The starting design is an 83-residue minibinder of four helices, set against a largely helical surface of a cyclase from an unclassified Actinomycetospora. The target sequence may represent a single domain of that protein.

Target: MARLLIEHRVADYERWLQAFDSDLNADGTDGDEFRRKLGVRRYHVMRGADDPNLVLIDMEYDSPQQAEAHLDTMRGIWGQVEGKVIFGPQGRVVETTREREL

Starting design: QRERERESEREREELERIKKALMTPAGFKRELKKAKRRQKRMIRRLRRAVAEDPGNEKVRKKLKRVEGMSPEEFLLAAHGLLG

Predicted complex (target, then binder):
């Protein structure tokens, strides 16, 4: 299991989140349906506590190959939308090496 | 079962085609033009639905949400690529 960590700023967090969550009726699909097809098993969307327009996203994939493929895609897309939709996008594929509940 | 497997494979292939198109300026522009038309049609449908049932909070909230998206946001959101 692999994780893709994404970070970027947005102009308005609530508007960005509403778009992220959208169920768009064209062809009957929503964003989560496409995330499933991309191999995402679960995800967390987070905002900066002292910077409410800083977004962090933690996406879990079945394989590191799926996570890396998604990151490559996003880097290509980020070139089309930086400065318009999102600002300063970064991403990296990581793996969990330790997990505990205290 | 065999038909479900073929449909699933075609969906994966279409997703890959869209991803590749969005990674180039020409492909992105083409998909954006399509998304603008889809967004306009969706707004018209939602406005009509609100007029027919003004008390429907779900439809009113969806209309406000879709009207508030830029075409780029709409395009990426529709394919789960906004994040």
């Amino acid at each position: 299991m692999a994780r893709l960590l994404i970070e970027h700023r947005v102009a308005d967090y609530e508007r960005w989140l509403q778009a992220f969550d959208s169920d768009l009726n064209a062809d009957g699909t929503d964003g989560d349906e496409f995330r499933r097809k991309l191999g995402v098993r679960r995800y967390h969307v987070m905002r900066g506590a002292d910077d409410p327009n800083l977004v962090l996203i933690d996406m879990e994939y079945d394989s590191p190959q799926q996570a890396e493929a998604h990151l490559d895609t996003m880097r290509g897309i980020w070139g089309q939308v930086e400065g318009k939709v999102i600002f300063g996008p970064q991403g990296r594929v990581v793996e969990t090496t330790r997990e505990r509940e205290l | 079962q065999r038909e479900r497997e073929r449909e699933s494979e075609r969906e994966r292939e279409e997703l890959e085609r869209i991803k590749k198109a969005l990674m180039t300026p020409a492909g992105f522009k083409r998909e954006l033009k399509k998304a603008k038309r889809r967004q306009k049609r969706m707004i018209r449908r939602l406005r009509r639905a609100v007029a027919e049932d003004p008390g429907n909070e779900k439809v009113r909230k969806k209309l406000k949400r879709v009207e508030g998206m830029s075409p780029e946001e709409f395009l990426l959101a529709a394919h789960g690529l906004l994040g």

In the binder's first helix, Glu11 forms a salt bridge with target Lys37, while Leu15, Lys19, Leu22 and Met23 lie along target Phe34, Leu38, Thr73, Gly76 and Ile77. The second helix places Phe28 on target Gln80 and Val81, and the third brings Lys62 and Arg65 to target Asp23. Binder Met42, Met69, Phe74 and Ala78 surround target Leu24, and near the binder's C-terminus Leu81 rests on target Ile77 and Leu82 on target Trp16, Ala19 and Phe20.

All structures and binding outcomes here are computed rather than measured. Each trial mutates the reference, meaning the best design so far, and is judged against it.

Once K58A and A78L are introduced in the first trial, the binder is predicted to be neither tighter nor weaker. Position 58, in the third helix, has no stable contact with the target as either lysine or alanine. In the fourth helix, Leu78 meets target Leu24 just as alanine does, so the extra bulk finds no new partner. Neither mutation is kept.

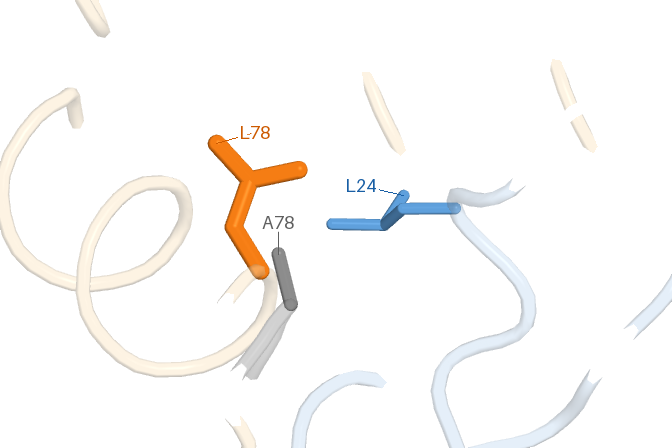
A78L beside target Leu24, with the old side chain in gray, the new one in orange and the target in blue. Here and below, any dashes link polar atoms that lie close in one sampled model; the text counts only contacts that most of the models share.

P25H, K62Y and E72R together seem to diminish predicted affinity. In the reference, binder Pro25 grazes target Gln80, Glu72 lies on target Val85, and Lys62 makes both a salt bridge and a backbone hydrogen bond with target Asp23. Tyrosine cannot supply that positive charge, which may matter, but the variant has no reliable pose and the mutations cannot be separated.

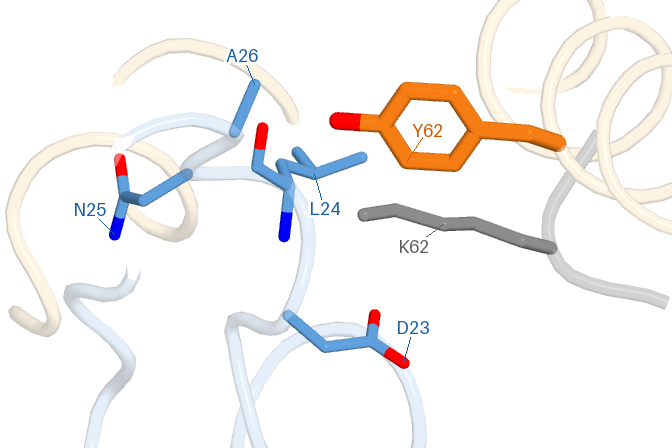
K62Y with target Asp23, Leu24, Asn25 and Ala26.

Once P25K, R45H and L82F are made, the modelled interaction is undermined. In the second helix, Lys25 remains as marginal as proline, and position 45 has no lasting contact before or after. The visible change is in the binder's tail, where Phe82 keeps target Ala19 and Phe20 but trades Trp16 for Val85. The rigid ring may fit this hydrophobic patch less well than leucine.

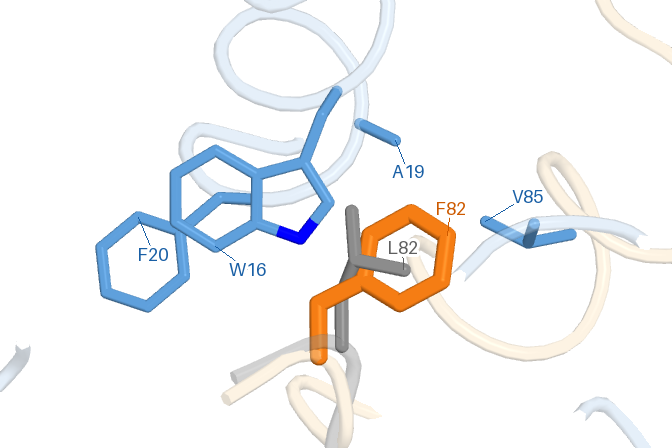
L82F with target Trp16, Ala19, Phe20 and Val85.

The predicted outcome of F28S, M69L and A78M is a large loss of engagement, with no dependable pose. Serine removes the ring that covers target Gln80 and Val81. The other mutations reshape two binder side chains beside target Leu24, of which Met69 also reaches Ala19. Disturbing both hydrophobic patches at once may be too much.

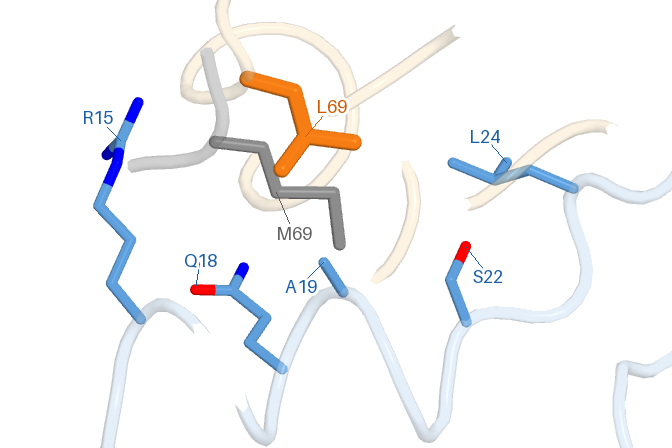
M69L with target Arg15, Gln18, Ala19, Ser22 and Leu24.

With M23Q alone, the binder is expected to hold neither more nor less tightly. Methionine, in the first helix, touches target Thr73 and Gly76, whereas glutamine retains only Gly76. The position evidently tolerates a polar side chain of similar length, but the starting design remains the reference.

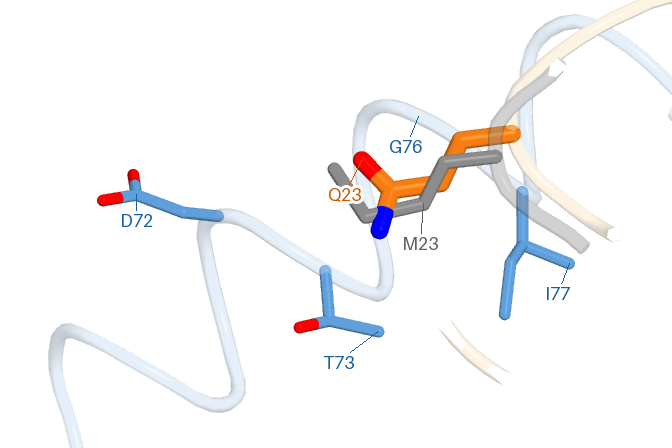
M23Q with target Asp72, Thr73, Gly76 and Ile77.

F74I appears to lower computed affinity. Phe74, in the binder's fourth helix, belongs to the cluster around target Leu24, and with isoleucine the complex can no longer be placed with confidence. Both residues are hydrophobic, so the size or flat shape of the ring probably matters, either to the contact or to the binder's own packing.

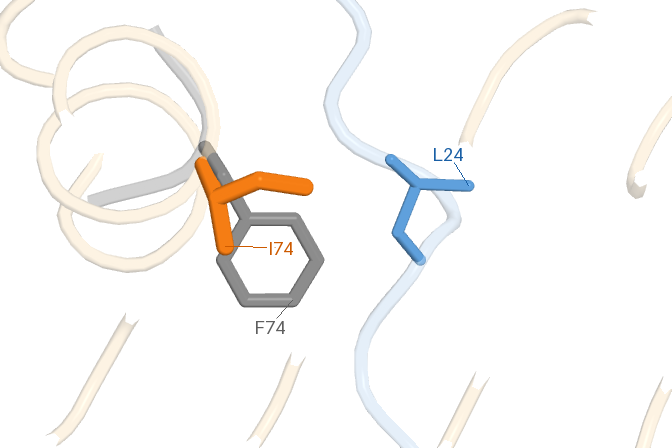
F74I beside target Leu24.

Once M23Q and E73M are made together, the predicted interaction is strengthened. Gln23 again touches only target Gly76. In the fourth helix, Glu73 lies against target Val85, but methionine reaches Trp16 and Ala19, nonpolar partners well suited to its flexible chain. Binder Gly83 also gains a backbone hydrogen bond to target His70. Since M23Q alone is neutral, E73M is the likely cause, and both are carried forward.

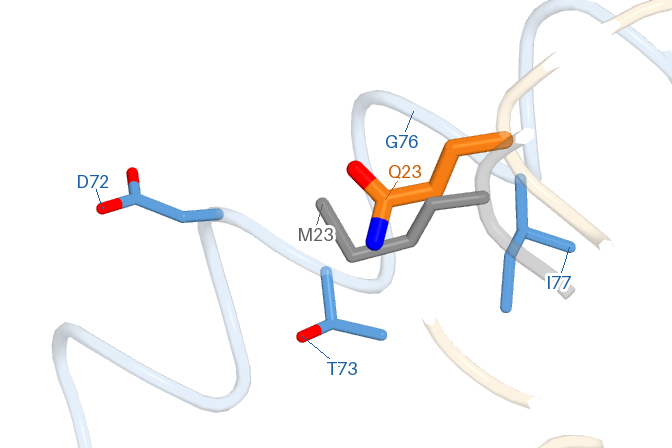
M23Q with target Asp72, Thr73, Gly76 and Ile77.

For Q23S with M73E, the computed outcome is a loss. Ser23 only brushes the target helix. The restored Glu73 forms a salt bridge with target Arg15 and touches Val85, but gives up Trp16 and Ala19, while the binder also loses its Leu81 contact with target Ile77 and its bond to His70. Although serine may contribute, this suggests that hydrophobic packing at position 73 is worth more than an ion pair.

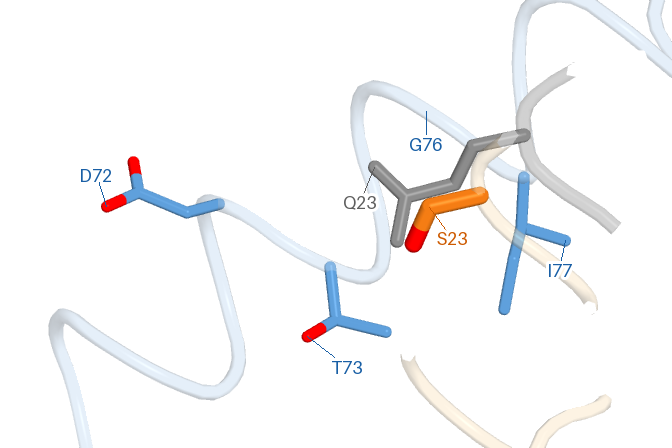
Q23S with target Asp72, Thr73, Gly76 and Ile77.

Once K61A, A78L and G83A are introduced, the binder is predicted to become tighter. Position 61 makes no stable contact in either form. Leu78 stays on target Leu24 and adds a backbone hydrogen bond to target Asn25, which binder Arg38 now also engages. Ala83 keeps the bond to target His70 and sets its methyl group against Phe20, a contact glycine lacks. None of the three is isolated, and all enter the new reference.

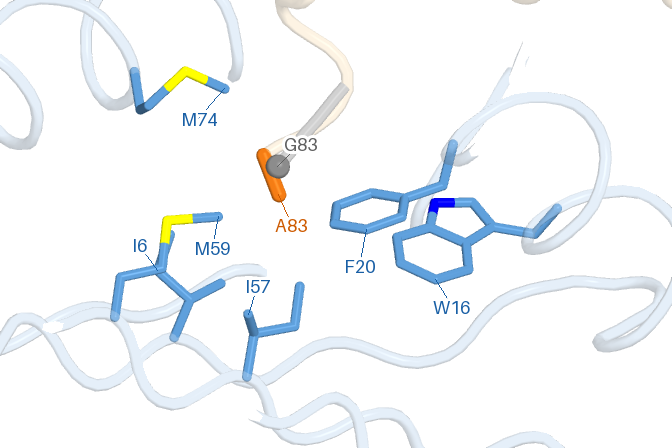
G83A with target Ile6, Trp16, Phe20, Ile57, Met59 and Met74.

G80P seems to diminish predicted affinity sharply. Gly80, where the fourth helix gives way to the tail, has only glancing contact with target Phe34 and Leu38. Proline presses against target Ser22, Gly31 and Phe34, while the bond from binder Arg38 to target Asn25 disappears and binder Lys62 shifts its backbone bond from target Asp23 to Leu24. The new contacts may represent crowding, or the turn may need glycine's conformational freedom.

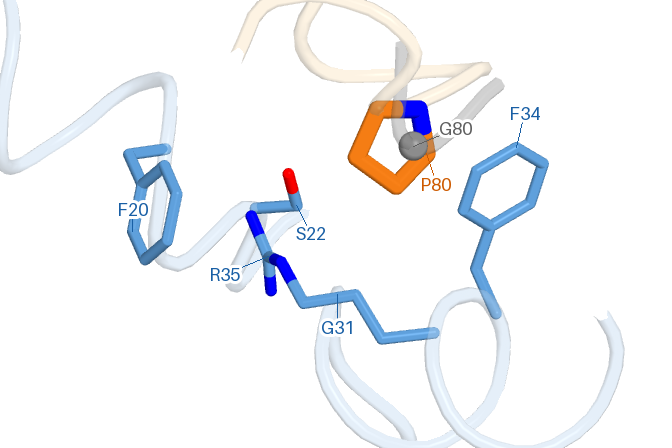
G80P with target Phe20, Ser22, Gly31, Phe34 and Arg35.

Once L78W and L81M are made, the modelled interaction is preserved as in the reference. Trp78 lies across target Leu24 and Asn25, without the backbone bond to the latter, and Met81 takes over leucine's contact with target Ile77. Binder Ala83 leaves target Phe20 but gains a backbone bond to Arg35. Both mutated positions appear to accept other large hydrophobic residues, though neither change is retained.

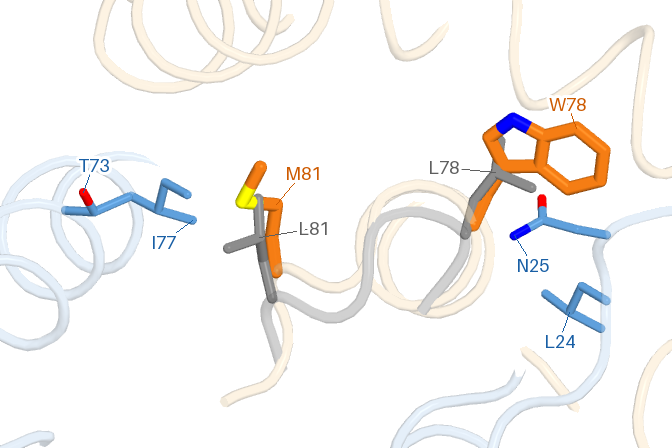
L78W and L81M with target Leu24, Asn25, Thr73 and Ile77.

The expected outcome of F28L, E72Y and L78S is poorer engagement. Leu28 keeps target Gln80 but no longer reaches Val81. Ser78 still touches target Leu24, though the binder's hydrogen bonds to Asn25 are gone. Tyr72 adds target Val85 to the Lys84 contact that glutamate now makes, which apparently does not compensate for the smaller side chains elsewhere.

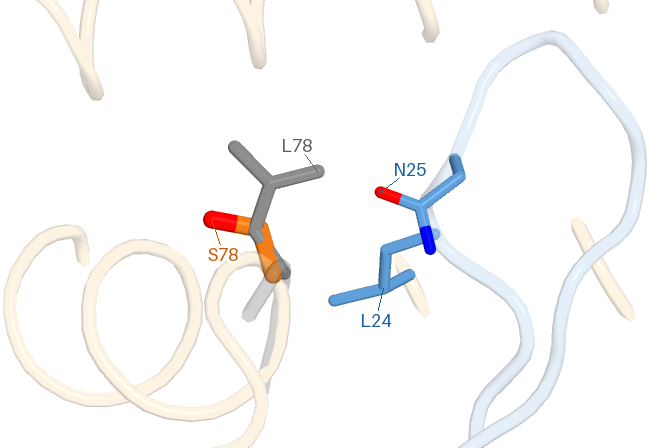
L78S with target Leu24 and Asn25.

With L81Y, the binder is predicted to be neither tighter nor weaker. Tyrosine extends the tail's contact from target Ile77 to Phe34 and Thr73, but binder Leu76 loses target Ile77 and binder Glu11 loses its salt bridge with target Lys37. Gains and losses may cancel, and the reference keeps leucine.

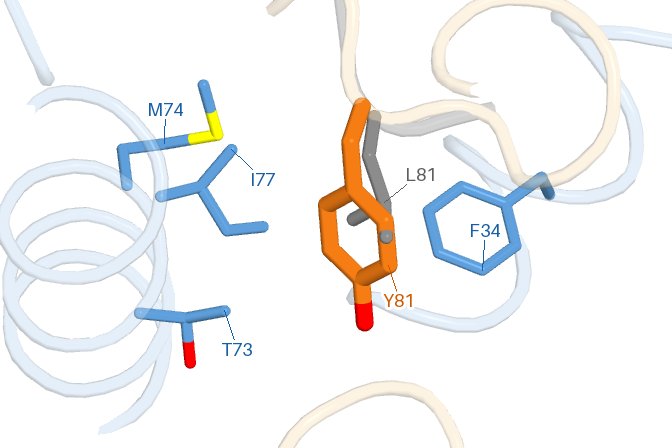
L81Y with target Phe34, Thr73, Met74 and Ile77.

E72Q and L81P together seem to reduce computed affinity greatly. Gln72 leaves target Lys84 and scarcely meets Val85. Pro81 touches target Phe34 instead of Ile77, which binder Leu76 also loses. Since methionine and tyrosine both keep Ile77 and are tolerated, proline's short reach and constrained backbone are plausible causes, although E72Q may share responsibility.

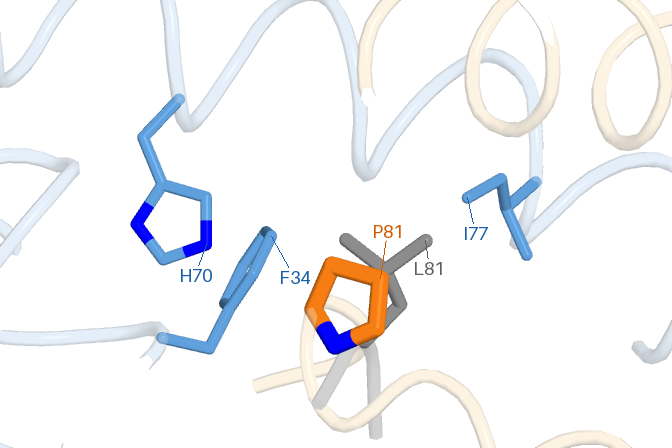
L81P with target Phe34, His70 and Ile77.

Once L15F is made, the predicted interaction is strengthened. In the current reference, Leu15 of the first helix makes only faint contact with target Leu38. Phenylalanine spans target Phe34, Lys37 and Leu38, whose aromatic ring and aliphatic chains suit a broad nonpolar side chain. That packing seems to outweigh the lost backbone bond between binder Ala83 and target His70, and L15F joins the reference.

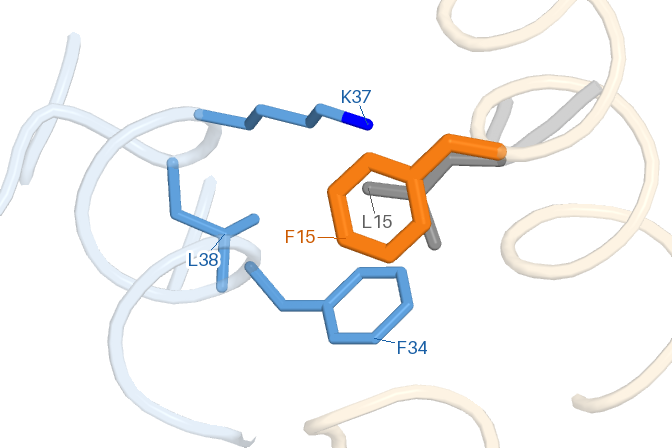
L15F with target Phe34, Lys37 and Leu38.

For F28Y with E72K, the predicted outcome is a severe loss. Tyr28 retains target Gln80 but not Val81, perhaps because its hydroxyl is hard to accommodate. Lys72 touches target Lys84 and Val85, putting a positive charge beside a lysine that previously faced glutamate. Binder Phe15 also slips off target Phe34 and Lys37, so either mutation may have shifted the wider interface.

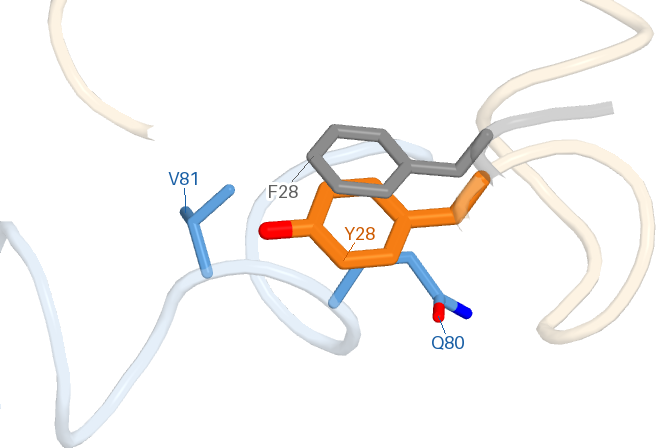
F28Y with target Gln80 and Val81.

Once F28V, M69Q and M73K are introduced, the binder is expected to become far weaker, and no trustworthy pose emerges. Valine shortens the side chain that covers target Gln80 and Val81, glutamine brings polarity to target Ala19 and Leu24, and lysine puts a charge where methionine meets target Trp16, Ala19 and Val85. Each could erode hydrophobic packing, but their shares are unknown.

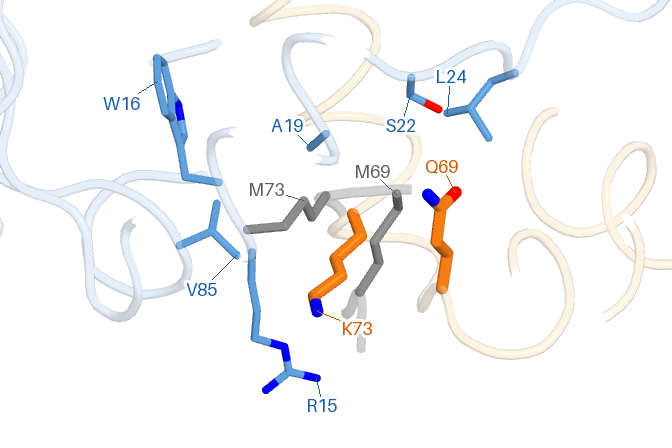
M73K and M69Q with target Arg15, Trp16, Ala19, Ser22, Leu24 and Val85.

Q23H, R65Y and E72D seem to diminish modelled affinity. His23 keeps target Gly76 and adds a hydrogen bond to the backbone of target Asp72. Tyr65, in the third helix, retains target Gln18, bonds to its backbone and reaches Leu24, while binder Asp72 forms a salt bridge with target Lys84. These apparently favorable contacts do not explain the loss.

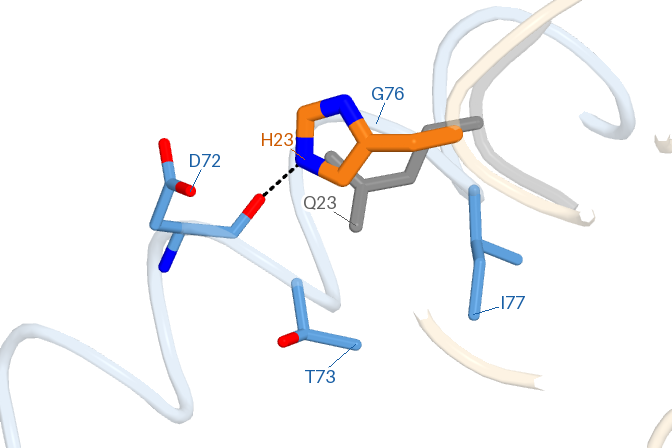
Q23H with target Asp72, Thr73, Gly76 and Ile77.

Once K19Y is made, the computed interaction is undermined. Lysine touches only target Thr73, whereas tyrosine also covers Gly76 and Ile77 and bonds to the backbone of target Asp72 and Thr73. One helical turn away, however, binder Phe15 loses target Phe34, Lys37 and Leu38. The new ring may reposition the first helix at the cost of more valuable packing.

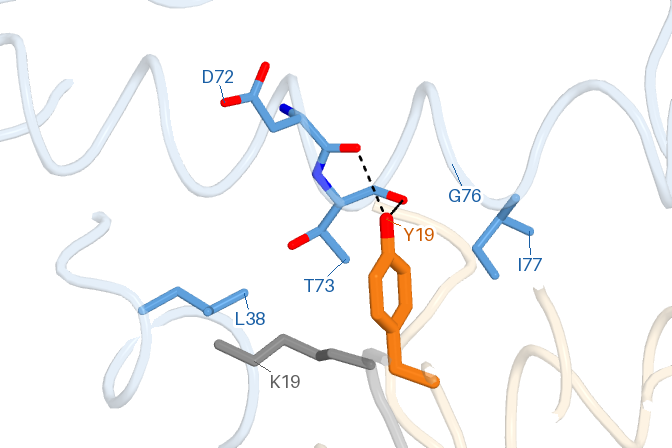
K19Y with target Leu38, Asp72, Thr73, Gly76 and Ile77.

The best design overall carries L15F, M23Q, K61A, E73M, A78L and G83A. It is predicted to bind far better than the starting design, and its interface is modelled with confidence.

Final design: QRERERESEREREEFERIKKALQTPAGFKRELKKAKRRQKRMIRRLRRAVAEDPGNEKVRAKLKRVEGMSPEMFLLALHGLLA

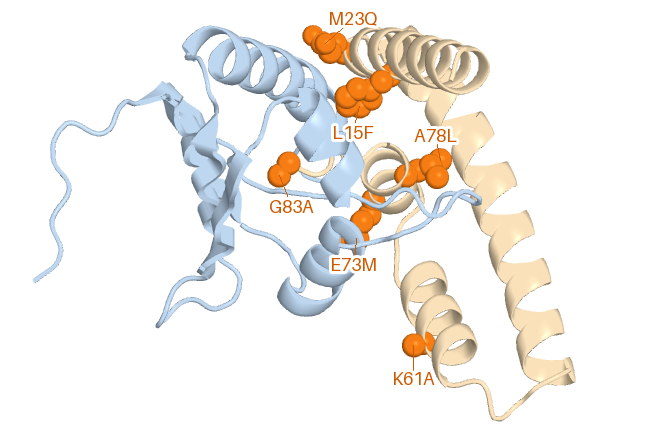
The final complex, with the target in pale blue, the binder in pale orange and the side chains that differ from the start as orange spheres.

The predictions favor a binder that covers several hydrophobic patches at once. They favor phenylalanine at position 15 against target Phe34, Lys37 and Leu38, and methionine at 73 against target Trp16 and Ala19, with Leu82 alongside and Ala83 on target Phe20. Around target Leu24 they favor Phe74, supported by Met42, Met69 and leucine or tryptophan at 78. Position 81 suits a large side chain that reaches target Ile77, while position 23 accepts either methionine or glutamine. Binder Phe28, on target Gln80 and Val81, and Glu72, by target Lys84, are best retained, although their replacements are only ever tested alongside other mutations.

The same predictions argue against proline at 80 and probably 81, isoleucine at 74, tyrosine at 19 and, less certainly, a charge at 73. Added hydrogen bonds and salt bridges are no guarantee of predicted improvement on this target, where the better designs extend nonpolar packing while leaving most neighboring contacts in place.